# Fitting a nanobody to a helical face of an NTF2 family protein

A binder at this site had to cover nonpolar side chains while accommodating the arginines and an aspartate beside them, charges that are costly to take out of water without a partner. The target was a nuclear transport factor 2 (NTF2) family protein from Nocardioides, and the binder was a nanobody.

Target sequence: MDPHAPGPRSEAVLRRYAAALDARDWHDLAGCLAPDFTSLLVHTGERFDALGHVALTRDYPGAWRVTLEDVVTDGVRAAGRARVTDGASTFHVALFATVGGDALVELVEVWTESEQPPPDRST

Starting nanobody: QVQLVESGGGLVQSGDSLRLSCTASGRISNLLRVGWYRQAPGKRRELVADIGYFGGTKYADSVKGRFTISRDNTKDTVYLQMNSLKPEDTAVYYCNAFAVTDVSDYWGKGTQVTVSS

The two are predicted to dock like this:
Amino acid sequence: MDPHAPGPRSEAVLRRYAAALDARDWHDLAGCLAPDFTSLLVHTGERFDALGHVALTRDYPGAWRVTLEDVVTDGVRAAGRARVTDGASTFHVALFATVGGDALVELVEVWTESEQPPPDRST
Amino acid sequence: QVQLVESGGGLVQSGDSLRLSCTASGRISNLLRVGWYRQAPGKRRELVADIGYFGGTKYADSVKGRFTISRDNTKDTVYLQMNSLKPEDTAVYYCNAFAVTDVSDYWGKGTQVTVSS
């Protein structure tokens, strides 16, 4: 391995995507997406192109913070786990990203429901 | 490439109404957002209102209840209805749009709104 080579491309693109999302930098977010980008929200079955995906994200109400907590990659694909919170509600999302060049070509998202106290398991 | 042309500015009295129009050279329904910013002398350009791809609207607190943004996709035009105008609304009003596939903002040349007391 070349010690001066950048790290796995899919991880770098996914981290840039998450950072742009957290910063609400719609210019940077759009720049993370390939022209033929598609997304799937598994929990609703919805599919979007780049325009629809950015619009959905921008138009979602609230002051959400996004923290990418873990990433695994095979170089081309990355799977990430992110925490999304406005201080009152917290969600967790699994992100399955495929990259081409320096941009996301596909993003599949699996969202939890809002975080809840653990159930009582004492009986 | 998108070109944006504003119209409808002018000189009015406090309490009057104006309607601004912004007509796009391309399909406005293909844009992430189209909206209005304003800039008074010596101040930063600030968001007034915009309308998003899914039709959601945002307004600056200073104009809520007085201004209404709308769009007509058949005419590729976005409107800003400005009611109960105040001298503080005096500014150049700029149409702005963002195209995701171009990763670009587009700006009109602006139209002057002047509200006298």

All structures and binding effects here were computed, so experiments might disagree. Residues are numbered sequentially along each chain, not by an antibody scheme. Every swap was made in the binder, starting from the baseline, meaning the best design so far.

Initially, binder L32 in CDR1 and Y53 and F54 in CDR2 lay along the target helix carrying L51 and A55. Binder D50 formed a salt bridge with target R58, which also had the binder's positive R33 and K58 nearby. CDR3 reached target H27 and A30.

## The loops along the target helices

Scoring N30→D suggested essentially unchanged binding in the model. Both side chains only grazed target L51, so this edge of CDR1 seemed to tolerate a negative charge. The baseline kept N30.

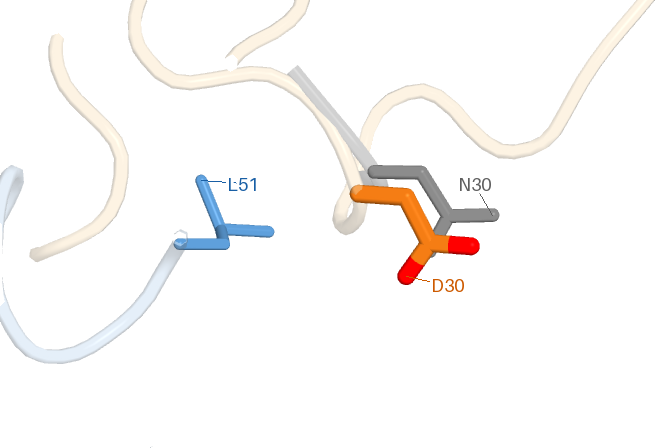
N30→D beside target L51, with the old side chain gray, the new one orange and the target blue. Each close-up shows one of several predicted models, with close polar atoms joined by dashes; only those that persist from model to model count as bonds in the text.

L31→F with Y53→H was expected to improve binding greatly, and became the baseline. Binder position 31 still only brushed target L51. H53 kept the tyrosine's packing against target L51 and A55, while it and binder F54 gained backbone hydrogen bonds to target D59. F54 also reached target G52, binder L32 traded target L51 for W26, and binder R33 eased away from target R58. CDR2 may have seated better, though neither swap could be credited alone.

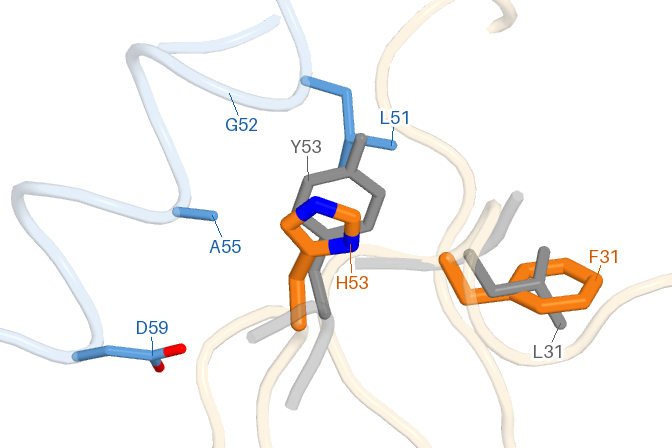
Y53→H and L31→F with target L51, G52, A55 and D59.

For D50→M with F98→L, the prediction was binding sharply down, and the pair was dropped. D50 had paired with target R58, and F98 had rested against target W26, H27 and A30. The variant could not be placed reliably, so its contacts were unknown. Losing either the charge or the aromatic ring could have mattered.

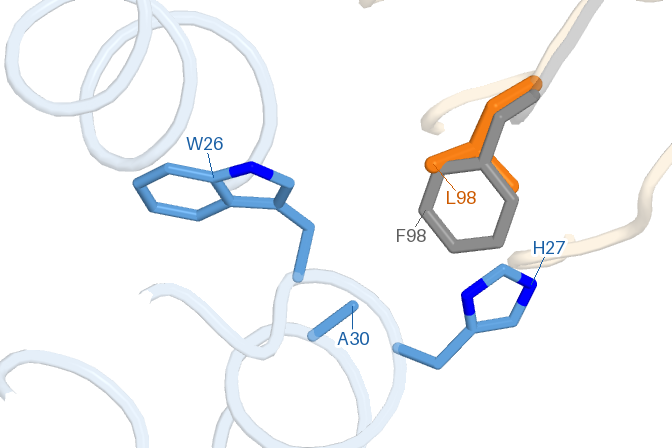
F98→L laid onto the earlier design's pose, with target W26, H27 and A30.

Scoring D50→S alone suggested far poorer predicted binding, again without a dependable binding pose, so D50 stayed. With binder R33 and K58 around target R58, the acid was plausibly needed to offset a cluster of positive charge.

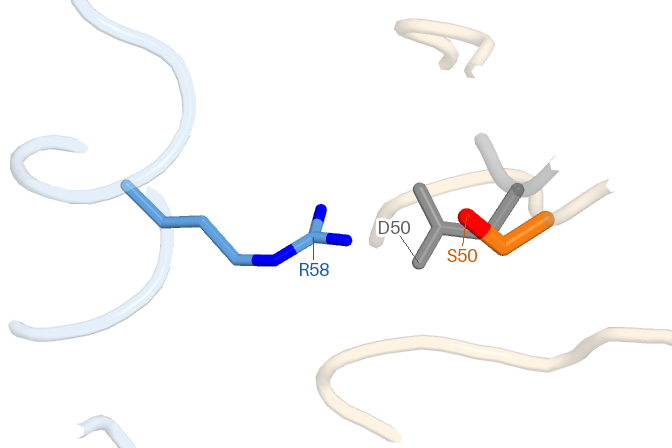
D50→S beside target R58.

## In and around the arginine patch

T57→I was expected to improve binding and joined the baseline. Neither threonine nor isoleucine held a lasting contact with the target from this CDR2 position, so the contacts did not explain the gain.

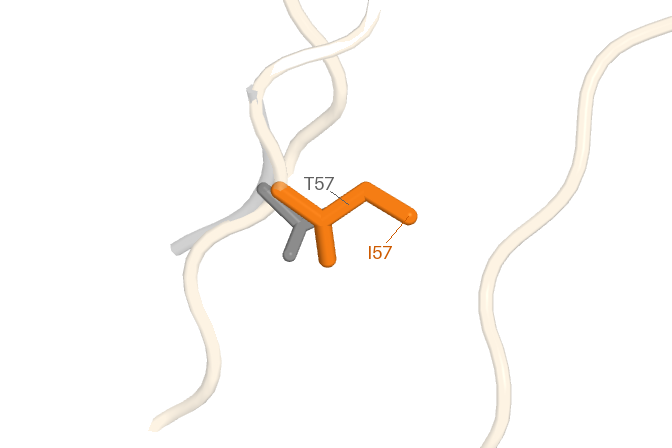
T57→I, with no target residue close enough to draw.

The computed call for R33→A with K58→E was binding up, and both were carried forward. K58 had sat near two like charges, target R24 and R58, whereas E58 formed a salt bridge with R24. The small A33 packed against target R58, which the arginine had only skimmed. Binder L32 also regained target L51, and binder D105 met target H27. Relief of repulsion was a likely reason, though each swap's share was unknown.

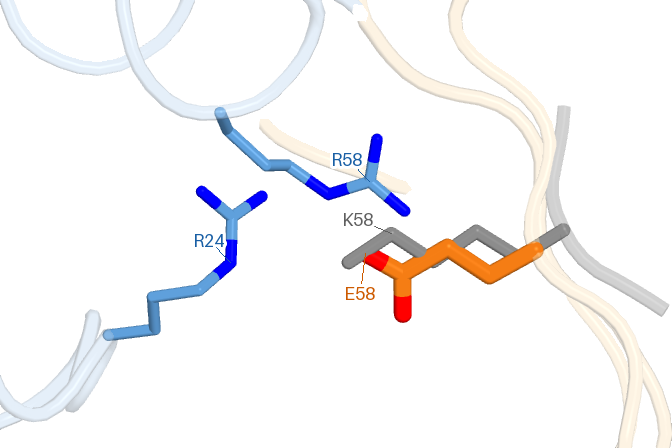
K58→E with target R24 and R58.

Scoring D50→S on this baseline suggested little change in modelled binding, and D50 was retained. A serine hydrogen bond to target R58 replaced the salt bridge. The same swap had been very damaging earlier. With binder R33 and K58 gone, there was probably less positive charge for the acid to balance, a reminder that a residue's value can depend on its neighbors.

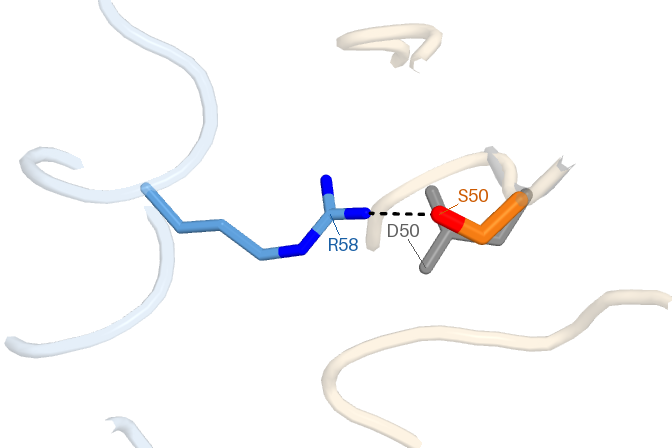
D50→S next to target R58.

## The packing surfaces of CDR2 and CDR3

H53→F with V103→L was expected to weaken binding and was set aside. F53 preserved the histidine's contacts, including the backbone hydrogen bond to target D59. L103 kept target A30 but exchanged H27 for G31, while binder F98 lost target W26 and binder V100 lost target V54. The longer leucine may have displaced CDR3, although its effect was not isolated.

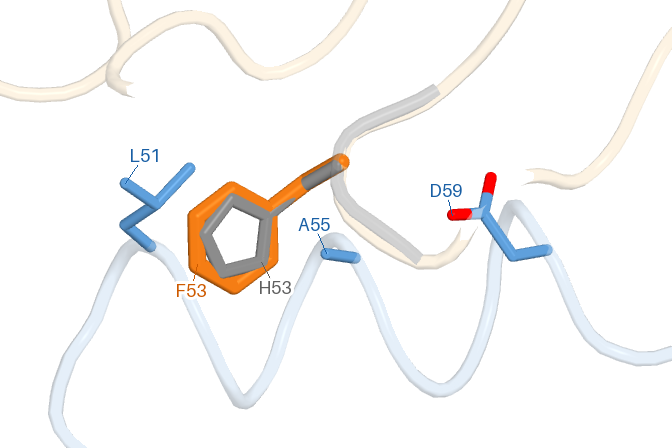
H53→F with target L51, A55 and D59.

For N30→V with F98→N, predicted binding fell steeply, and neither was kept. Binder position 30 remained marginal to target L51, but N98 held none of the ring's contacts with target W26, H27 and A30. Binder A33 and G56 also lost their contacts with target R58, and binder V100 left target A50. Replacing a broad nonpolar ring with a small amide was the likelier cause.

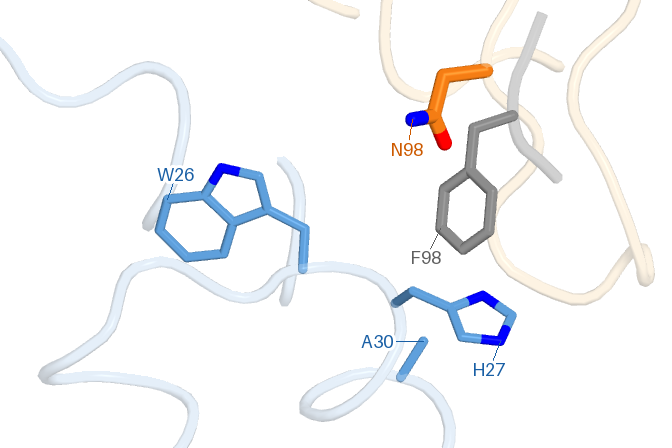
F98→N with target W26, H27 and A30.

Scoring F54→W with V100→I suggested poorer binding in the model, so the baseline stood. W54 still covered target F48, G52, A55, L56 and D59, and added a hydrogen bond to the G52 backbone. I100 kept target A30, L51 and V54 but lost A50, and binder D105 stopped packing against target H27. The added bulk may have cost more than the new bond returned.

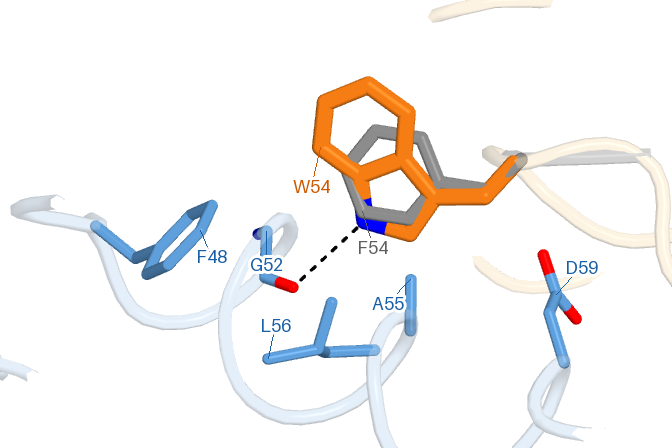
F54→W with target F48, G52, A55, L56 and D59.

F31→M with H53→R was expected to weaken binding and was not adopted. M31 stayed at the fringe of target L51, and R53 reproduced the histidine's contacts, but binder F54 lost target F48. Two flexible chains may have supported the loops less well than two rings, or the added positive charge may have been unfavorable.

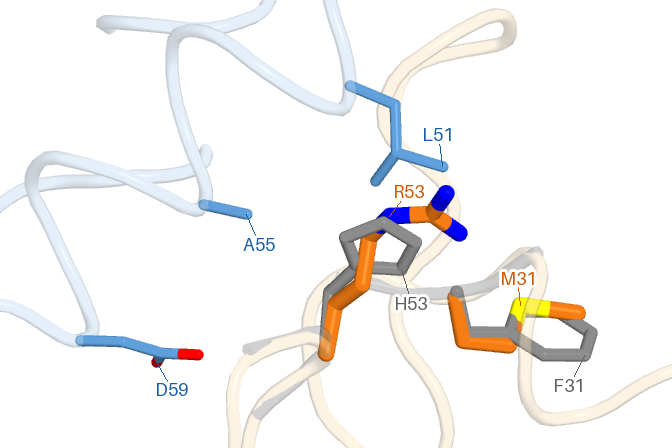
H53→R and F31→M with target L51, A55 and D59.

The computed call for E58→V with V103→Y was binding down, and both were discarded. V58 gave up the salt bridge to target R24 and scarcely reached target R58. Y103, like the earlier leucine, touched target G31 in place of H27, and binder V100 lost target A30. Either swap could have contributed, but the repeated shift suggested that larger residues fitted poorly at binder position 103.

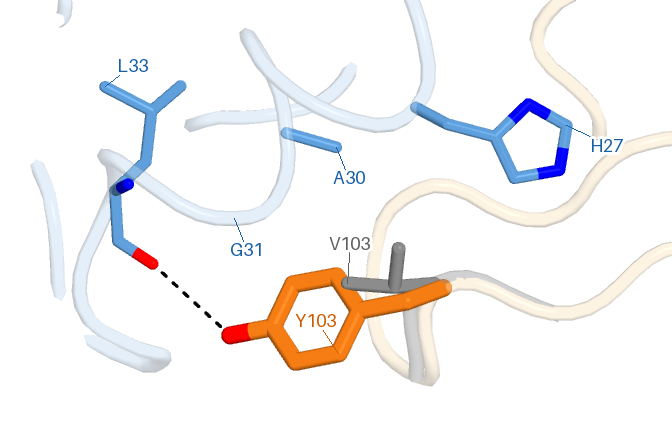
V103→Y with target H27, A30, G31 and L33.

Scoring S29→M with F98→Y suggested weaker predicted binding, leaving the baseline in place. Binder position 29 hardly met target L51 in either form. Y98 held target H27 and A30 but lost W26, and binder V103 slid from target H27 to G31. The extra hydroxyl may have disturbed the ring's fit, though the methionine could not be excluded.

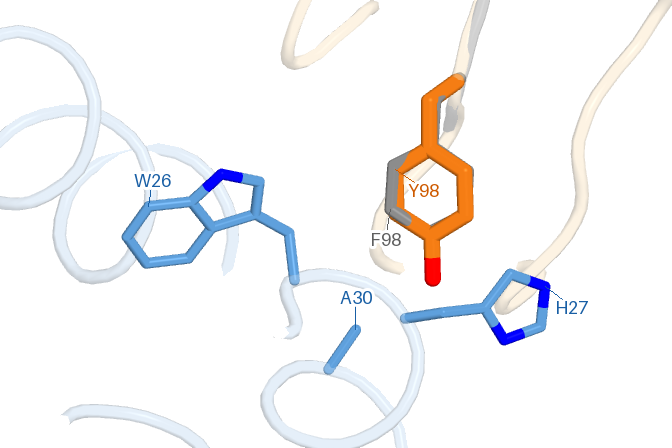
F98→Y with target W26, H27 and A30.

## The polar rim and loop supports

N30→D with A99→S was expected to leave binding about as it was, and was not carried forward. D30 again grazed target L51, and binder position 99 had no stable target contact before or after. Binder V103 gained a backbone hydrogen bond to target H27 and contact with G31, while binder D105 lost its hydrogen bond and packing with H27. These changes may have cancelled.

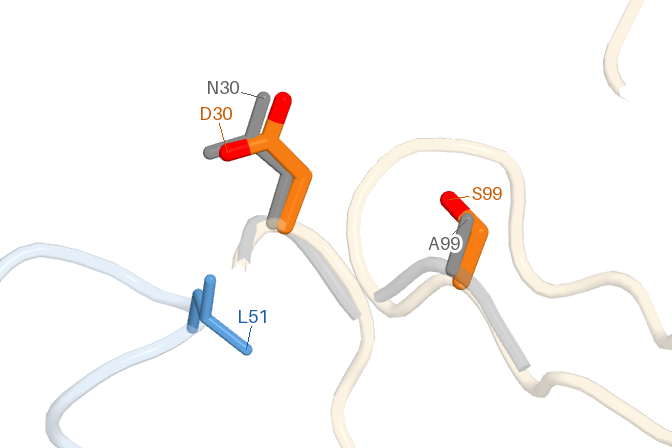
N30→D and A99→S with target L51.

For V34→I with E58→N, predicted binding was roughly flat, so the baseline held. Neither residue at binder position 34 engaged the target steadily. N58 lost the salt bridge to target R24 and only brushed target R58. This suggested that removing the lysine had mattered more than forming the bridge, unless I34 compensated.

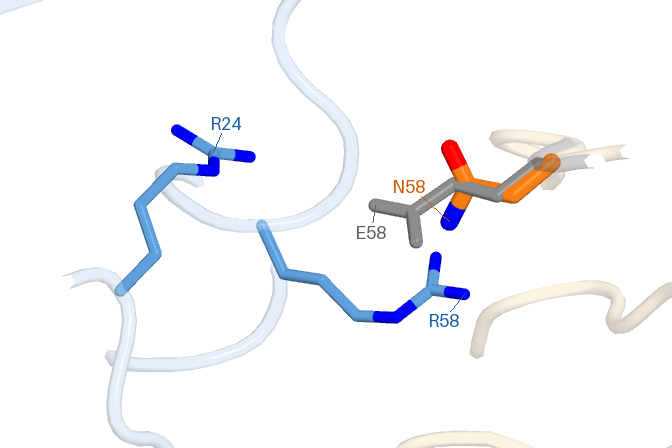
E58→N with target R24 and R58.

Scoring G56→S with E58→D suggested similar modelled binding, and neither was adopted. S56 traded glycine's backbone hydrogen bond to target R58 for a hydrogen bond and packing with target D59. The shorter D58 no longer reached target R24. Binder A33 and F54 lost packing on target R58 and F48, respectively, and binder G55 lost its bond to D59. The serine's new contacts may have offset these losses.

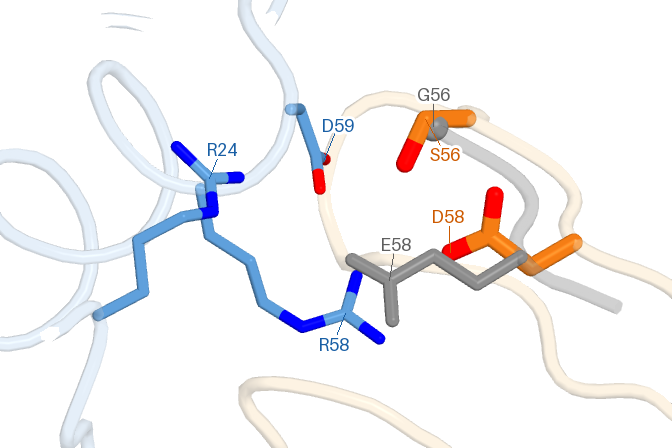
G56→S and E58→D with target R24, R58 and D59.

## The interface as a whole

The best design carried L31→F, R33→A, Y53→H, T57→I and K58→E. It was predicted to bind far better than the starting nanobody, with a confidently modelled interface.

Final nanobody: QVQLVESGGGLVQSGDSLRLSCTASGRISNFLAVGWYRQAPGKRRELVADIGHFGGIEYADSVKGRFTISRDNTKDTVYLQMNSLKPEDTAVYYCNAFAVTDVSDYWGKGTQVTVSS

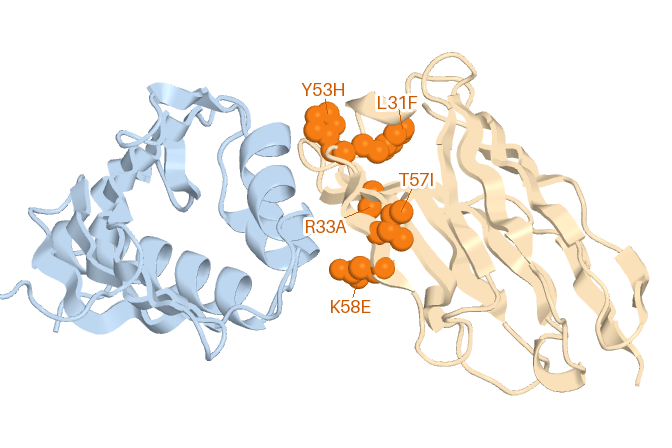
The final complex, with the target pale blue, the binder pale orange and side chains that differ from the start as orange spheres.

The predictions favored closely fitted nonpolar packing, with binder L32 and F54 along the target helix bearing A55, F98 against target W26, H27 and A30, and compact valines at binder positions 100 and 103. They also favored binder H53 together with F31, a CDR2 backbone bonded to target R58 and D59, and binder I57 for reasons the contacts left open.

Near the target arginines, the preferred binder had a small neutral residue at 33, an acid at 50 (or serine once nearby positive charges were gone), and an acid or neutral polar residue at 58. The changes to avoid, judging largely from paired swaps, were positive charge at binder positions 33, 53 or 58, replacement of F98, and extra bulk at 54, 100 or 103.